# Fitting a nanobody to YfdN

How can a binder cover a greasy patch while satisfying the charged groups around it? That is the problem on YfdN, an uncharacterized Escherichia coli protein, where phenylalanines and alanines lie among aspartates, lysine and arginine. Burying nonpolar surface usually pays, but a polar group that loses its water needs a new partner.

The target sequence: MSMSLLNDVQKFIEAHPGCTSGDIADAFAGYSRQRVLQSASKLRQSGRVAHRCEGDTHRHFPRLTERAQDPEPQPVRETRPVRNFYVGTNDPRVILCLTRQAEELESRGLYRRAATVWMAAFRESHSQPERNNFLARRERCLRKSSKRAASGEEWYLSGNYVGA

The starting nanobody: EVQLVESGGGLVQAGGSLRLSCAASGFTVSTSDMGWYRQAPGKQRVVVASIFGEGVTVYPDSVKGRFTISRDNAKNTVYLQMNSLKPEDTAVYYCAKIYFRSGYSTRHWGQGTQVTVSS

Backbone model:
Amino acid sequence: MSMSLLNDVQKFIEAHPGCTSGDIADAFAGYSRQRVLQSASKLRQSGRVAHRCEGDTHRHFPRLTERAQDPEPQPVRETRPVRNFYVGTNDPRVILCLTRQAEELESRGLYRRAATVWMAAFRESHSQPERNNFLARRERCLRKSSKRAASGEEWYLSGNYVGA
Amino acid sequence: EVQLVESGGGLVQAGGSLRLSCAASGFTVSTSDMGWYRQAPGKQRVVVASIFGEGVTVYPDSVKGRFTISRDNAKNTVYLQMNSLKPEDTAVYYCAKIYFRSGYSTRHWGQGTQVTVSS
């Protein structure tokens, strides 16, 4: 069964919630970068994947509900029922995938990237205790990232860690 | 500790087939992003097959239809089946665990295995 590039990119996003356009381009490096990025754009425009803008890039998520006309509000600190403030789907599978990704990045010492994934998990969750935990995890990662950058350690930037 | 050990390389005539193996330890291949790469002398290391956590496979046009990546979860091993081999497929082949984040990726590489395709 042959699959189009568009379908394969969609499946990659389903396996990697929160992935950026750069992650997708890296995953599909056997194709031209322009074709891959156009496929991601088509998925966003057609609604086949959910997304959030973060600076100059998009993060991509599975489309898991038909009520996914989520507004793009700023994240805020909450002390009240906040159903109207949530931007994410609150899908437990999406949150689990983001949590696993963040933990794997922490285990590899990639704390700056782990903090980004913890923020994505925070944005998906509608549970205040869960959101607080994700922010705490992010903050620990940012502190560790600052400490490792001061040491000049470059492990997470090396493509030739072992065997090269 | 993550370790990847490639095997199965060797000399083969053009048109022949070869199966590479990548035994993994320190992580579970069934839920990981894995790839096979090759590097010909004097050239950059390039991807020839990827398999992502949910089983999605990706191939560049240069090998599509000839190469197949697969995995055996019980053996924690990733395979590359190479058919209809051509002399231009001659390279050192590397297995890698791929880590994707925020516009960049890193890879944990194996030591590589030589594949030589004679005409």
């Amino acid at each position: 069964m042959s699959m189009s590039l568009l379908n394969d990119v969609q499946k990659f996003i389903e396996a990697h919630p929160g992935c950026t356009s750069g992650d997708i381009a890296d995953a599909f490096a056997g194709y031209s970068r322009q074709r891959v990025l156009q496929s991601a754009s088509k998925l966003r425009q057609s609604g086949r994947v959910a997304h959030r803008c973060e600076g100059d890039t998009h993060r991509h998520f599975p489309r898991l509900t038909e009520r996914a006309q989520d507004p793009e509000p700023q994240p805020v600190r909450e002390t009240r029922p906040v159903r109207n403030f949530y931007v994410g789907t609150n899908d437990p599978r999406v949150i689990l995938c983001l949590t696993r990704q963040a933990e794997e990045l922490e285990s590899r010492g990639l704390y700056r990237r782990a903090a980004t994934v913890w923020m994505a998990a925070f944005r998906e969750s509608h549970s205040q205790p869960e959101r607080n935990n994700f922010l705490a995890r992010r903050e620990r990662c940012l502190r560790k990232s600052s400490k490792r950058a001061a040491s000049g350690e470059e492990w997470y930037l090396s493509g030739n860690y072992v065997g090269a | 500790e993550v370790q990847l050990v490639e095997s199965g390389g060797g000399l083969v005539q053009a048109g022949g087939s070869l199966r590479l193996s990548c035994a993994a330890s320190g992580f579970t291949v069934s839920t990981s992003d894995m790839g096979w790469y090759r590097q010909a002398p004097g050239k950059q290391r390039v991807v020839v097959a990827s398999i992502f956590g949910e089983g999605v496979t990706v191939y560049p046009d240069s090998v599509k239809g000839r190469f197949t990546i697969s995995r055996d979860n019980a053996k924690n091993t990733v395979y590359l089946q190479m058919n209809s081999l051509k002399p231009e497929d001659t390279a050192v082949y590397y297995c890698a665990k791929i880590y994707f984040r925020s516009g960049y990726s890193t890879r944990h590489w194996g030591q590589g295995t030589q594949v030589t395709v004679s005409s």

All structures and binding effects here are computed; none is measured. Numbering runs sequentially along each chain rather than by an antibody scheme. Each candidate is made from the best design so far and compared with it.

## 1. F100I+R101T

Is F100I+R101T expected to raise or lower affinity? It is expected to lower it. In the binder's third binding loop, CDR3, an aromatic ring and a positive charge give way to smaller, branched side chains. Neither design can be placed reliably on the target, so contacts offer no explanation. We keep the start.

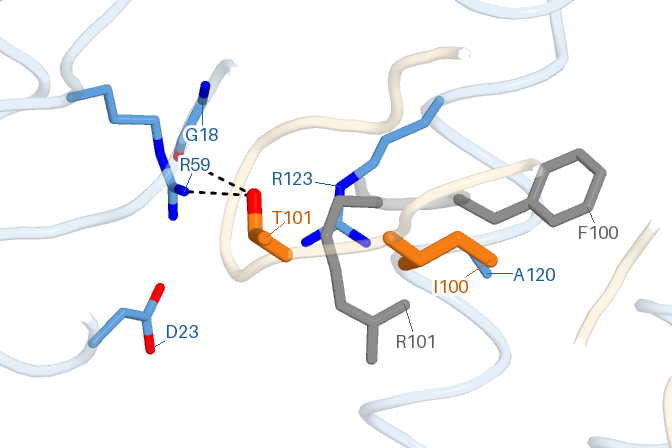
F100I+R101T near target D23, R59 and R123, with old side chains gray, new ones orange and target residues blue. In every panel, a dashed line is a polar contact in that particular model; the description keeps to bonds found in a majority of the models.

## 2. K97M

Does predicted binding survive K97M intact? Yes, it stays about the same. Methionine keeps much of lysine's length at the base of CDR3 but drops the charge. There is still no trustworthy pose to interpret, and K97 stays.

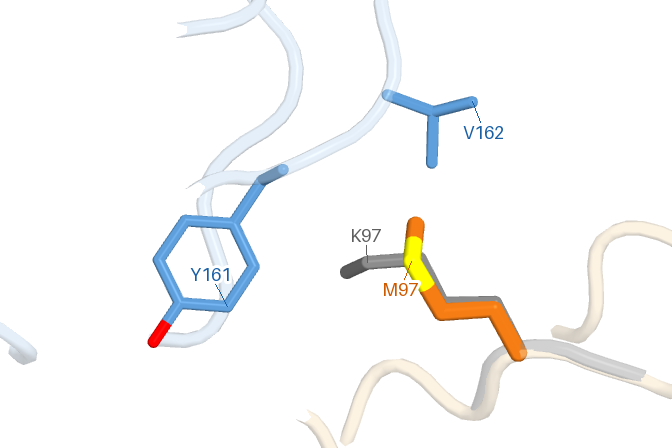
K97M with target Y161 and V162.

## 3. S102G

What does S102G mean for binding? Predicted binding is essentially unaltered. Glycine removes a hydroxyl and loosens the CDR3 backbone, but the binder's placement remains uncertain. The start is still the best design so far.

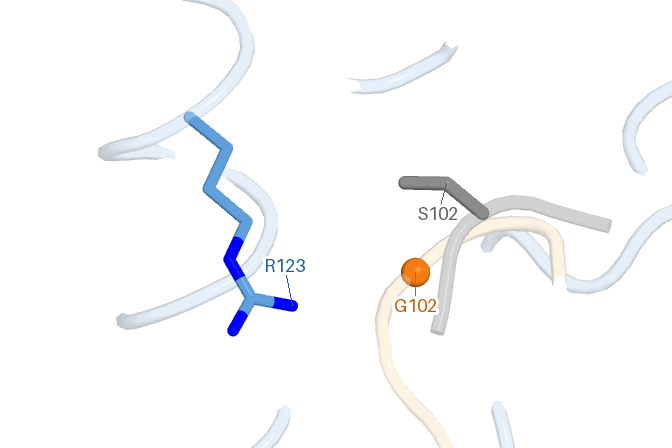
S102G with target R123.

## 4. G53R

Is G53R likely to reinforce the interaction? Yes, the prediction improves. The binder now has a credible pose, with R53 in its second loop, CDR2, lying against target A15 and H16. Arginine's long hydrocarbon stem may supply packing that glycine cannot, or replacing glycine may steady the loop. G53R is carried forward.

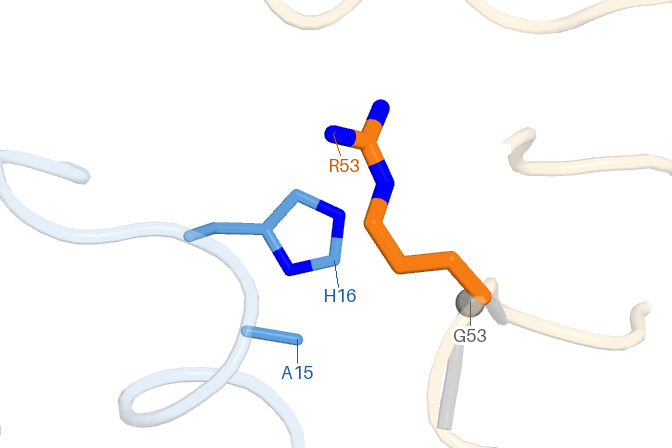
G53R with target A15 and H16.

## 5. S102G

With R53 in place, should S102G enhance or reduce affinity? It is expected to reduce it. Binder S102 hydrogen-bonds to target R59, whereas glycine only grazes T20, D23 and R59. The pose shifts, and binder V56 and V58 lose their contacts with target D8 and Y31, respectively.

The same change was neutral earlier, which suggests that serine matters once the pose gives it a partner. We keep S102.

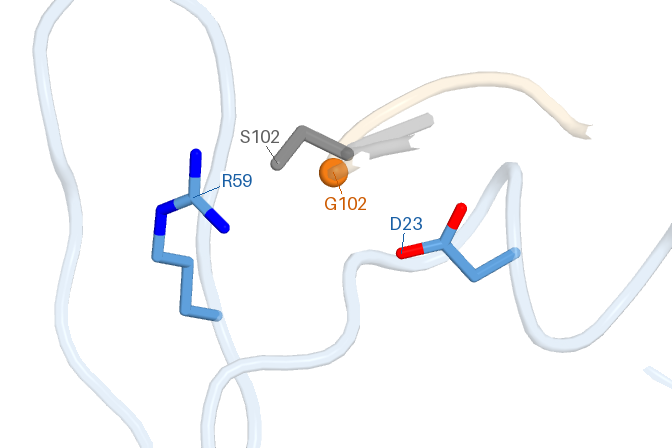
S102G with target D23 and R59.

## 6. F52L

Does modelled binding hold up under F52L? Yes, it is about level. Leucine at this CDR2 position rests on target F12, A27 and F28, just as phenylalanine does, so another sizeable nonpolar group apparently can serve here. The binder shifts and trades some contacts elsewhere, with no clear net gain. F52 stays.

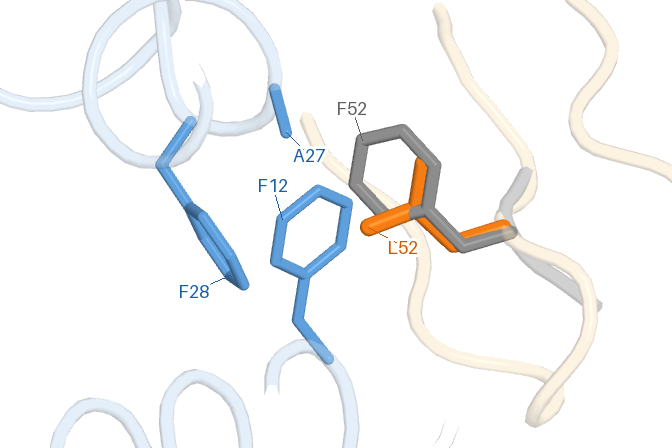
F52L with target F12, A27 and F28.

## 7. F52T

What is the consequence of F52T? Predicted binding is greatly reduced, and the binder no longer settles into a dependable pose. Threonine is short and partly polar, and probably cannot cover target F12, A27 and F28 as phenylalanine and leucine do. The change is dropped.

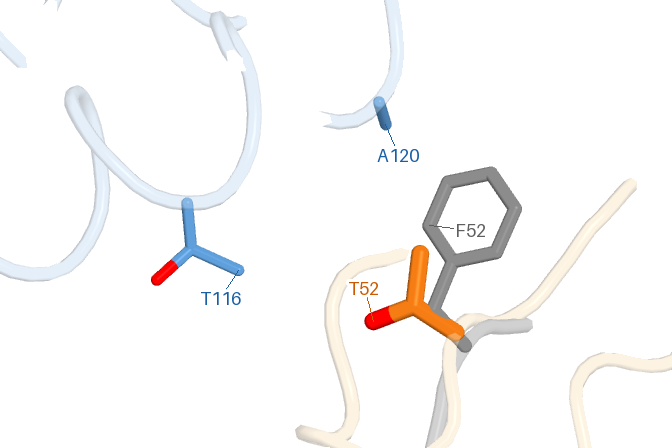
F52T with target T116 and A120.

## 8. E54G

Is E54G likely to strengthen the interaction? Yes, and the predicted gain is large. In CDR2, E54 lies against target K11 and A15 and hydrogen-bonds to the backbone of F12, while glycine merely brushes A15. As the pose adjusts, binder V56 reaches target F28 and binder K64 loses its hydrogen bond to target Y31.

Why might giving up contacts help? Glutamate may be costly to strip of water here, or glycine may allow a turn that seats the loop better. E54G joins G53R.

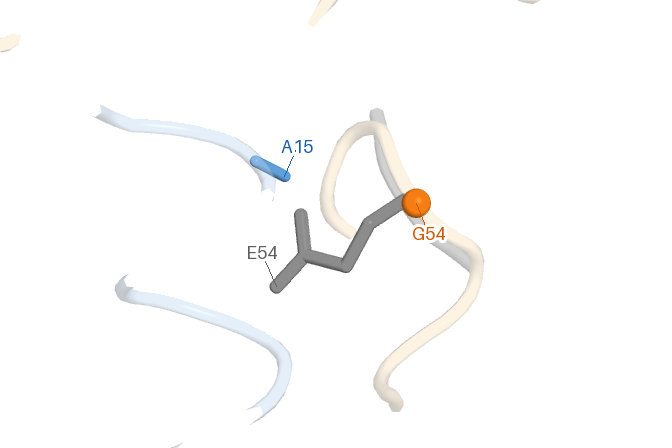
E54G with target A15.

## 9. R107I

Should we expect higher or lower affinity from R107I? The prediction is lower. R107 in CDR3 has no consistent partner in the best design so far, so its own contacts do not explain the loss. Isoleucine skims target N84, Y86, V87 and T89 in a shifted pose, where the backbone of binder G103 loses its hydrogen bonds to target T20 and D23. That may be the cost, and R107 stays.

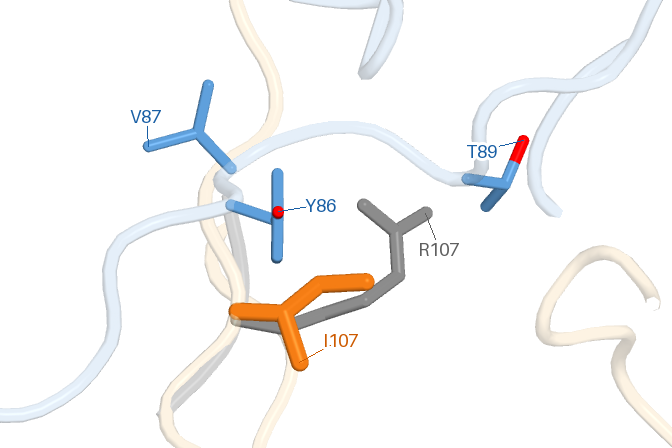
R107I with target Y86, V87 and T89.

## 10. F100S

Does binding come through F100S intact? No, it is predicted to weaken sharply. Binder F100 lies across target F12, D23 and A27, whereas serine makes only glancing contact elsewhere, at N160, Y161 and V162. Binder R53 also loses its packing on target A15 and H16, although it gains a hydrogen bond to H16. The ring seems to anchor CDR3 on the patch that binder F52 also covers, and it is retained.

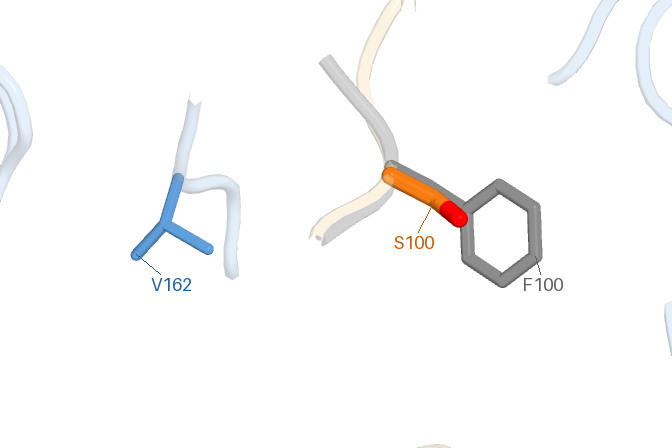
F100S with target V162.

## 11. R53Y+V58W

How does R53Y+V58W affect binding? Predicted binding falls steeply. Beforehand, binder R53 touches target A15 and H16, and binder V58 sits against target F28 and Y31. With bulky aromatics at both CDR2 positions, no reliable pose emerges. Crowding is plausible, but neither change can be blamed alone, and neither is kept.

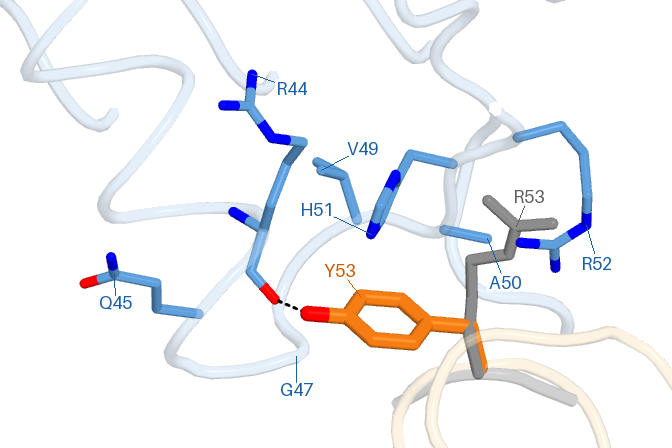
R53Y with target R44, Q45, H51 and R52.

## 12. R53I+R101G

Is the interaction likely to be reinforced by R53I+R101G? Yes, slightly, according to the prediction. Isoleucine keeps the contact with target A15, a natural partner for a nonpolar side chain, but gives up H16. In CDR3, R101 had leaned on target R123; in the shifted pose, G101 hydrogen-bonds through its backbone to target D23. Either change could account for the gain, and both are carried forward with E54G.

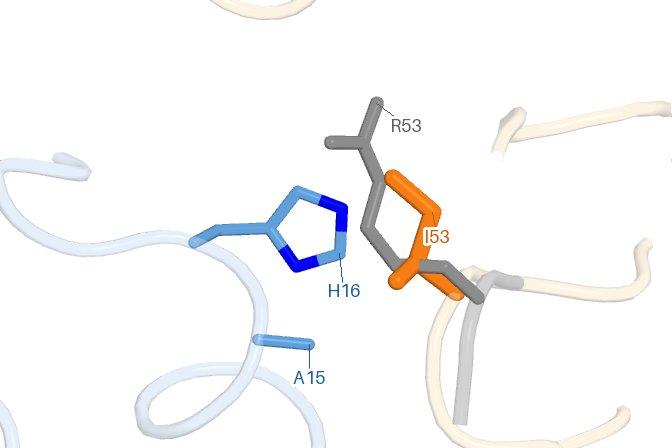
R53I with target A15 and H16.

## 13. G101F

Is G101F expected to enhance or reduce affinity? It is expected to do neither. The backbone hydrogen bond to target D23 persists, and the new ring meets target L98, T116 and V117. The extra contacts bring no clear benefit, suggesting that the backbone matters more than the side chain here. G101 stays.

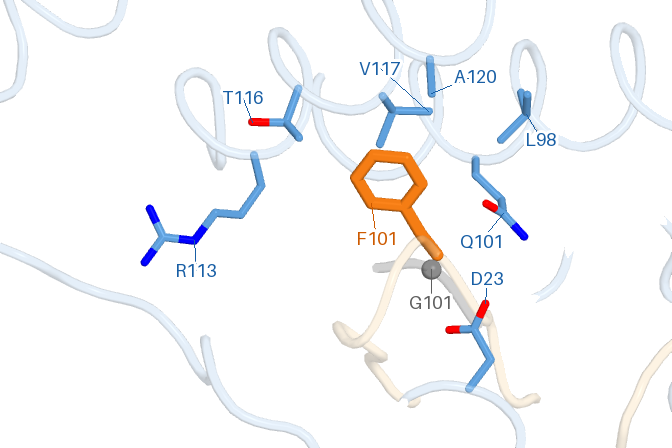
G101F with target D23, L98, T116 and V117.

## 14. F52W

Does predicted binding survive F52W intact? Not quite: it weakens slightly. Tryptophan keeps phenylalanine's contacts with target F12 and A27 and adds a hydrogen bond to the A27 backbone. However, the binder moves, separating its V58 from target Y31 and breaking the bonds from its S102 and G103 to target R59 and T20. The larger ring may cost more elsewhere than it earns locally, so F52 stays.

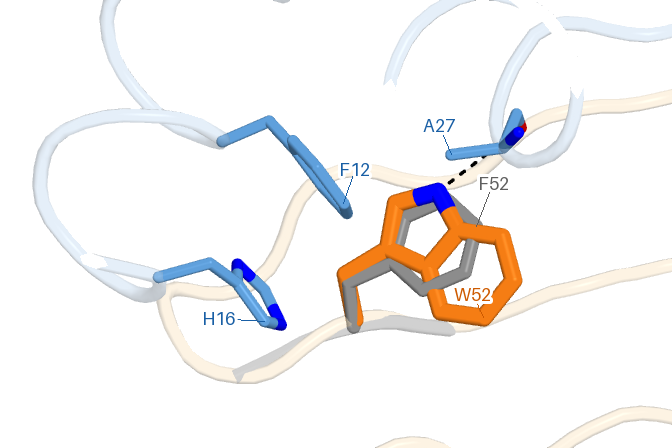
F52W with target F12, H16 and A27.

## 15. F52L

What does F52L do in the current background? It slightly reduces predicted binding. Leucine holds on to target F12 but not A27. In CDR3, F100 slips off target D23, and G103 loses its backbone bonds to target T20 and D23. Leucine matched phenylalanine's contacts earlier, so its adequacy seems to depend on the surrounding loops. We keep F52.

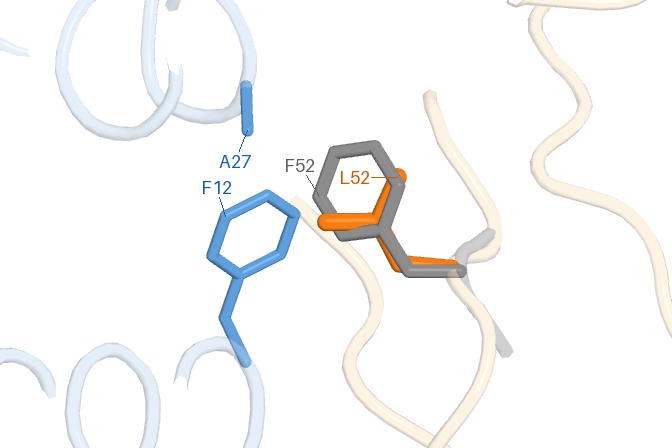
F52L with target F12 and A27.

## 16. F52L+S102G

Is F52L+S102G likely to reinforce the interaction? No, it is predicted to undermine it slightly. Binder L52 meets target F12 and F28 instead of F12 and A27. Binder G102 lacks serine's hydrogen bond to target R59 and makes only faint contacts, including with T20 and D23. F52L alone also costs a little, so no separate penalty from S102G is evident here. Neither change is kept.

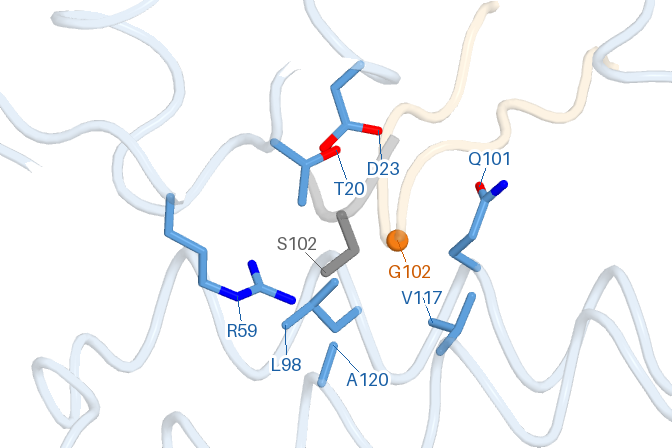
S102G with target T20, D23 and R59.

## What this target wants

The best design overall is candidate 12: EVQLVESGGGLVQAGGSLRLSCAASGFTVSTSDMGWYRQAPGKQRVVVASIFIGGVTVYPDSVKGRFTISRDNAKNTVYLQMNSLKPEDTAVYYCAKIYFGSGYSTRHWGQGTQVTVSS

It differs from the start by G53I+E54G+R101G. Its predicted binding is far better, though the modelled interface is only moderately certain.

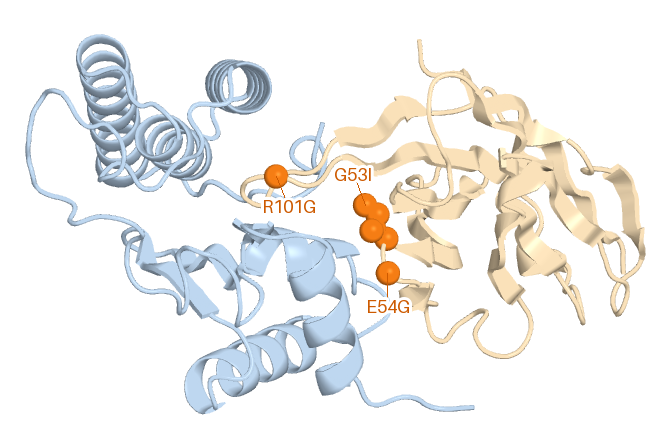
The whole complex, with the target pale blue, the binder pale orange and the changed positions G53I, E54G and R101G as orange spheres.

The predictions favor a nonpolar core in which binder F52 and F100 cover target F12 and A27. Beside them, binder V56 and V58 share target F28, with V58 also reaching Y31. At binder position 53 they favor a side chain that can lie against target A15, as isoleucine and arginine do, and at 54 they strongly favor glycine over glutamate.

Around that core, the favored design supplies polar partners. The backbones of binder G101 and G103 bond to target D23, G103 also bonds to T20, and binder S102 bonds to target R59. The final model also pairs binder S105 and R107 with target D26, and binder D33 with target H16, although S105 and D33 are never varied.

Above all, the predictions argue against small polar residues at binder positions 52 and 100, and against bulky aromatics at 53 and 58 together. They also favor keeping S102 and R107 and, more mildly, phenylalanine over leucine or tryptophan at 52. An added contact appears to be worth little if the rest of the interface must move to make room for it.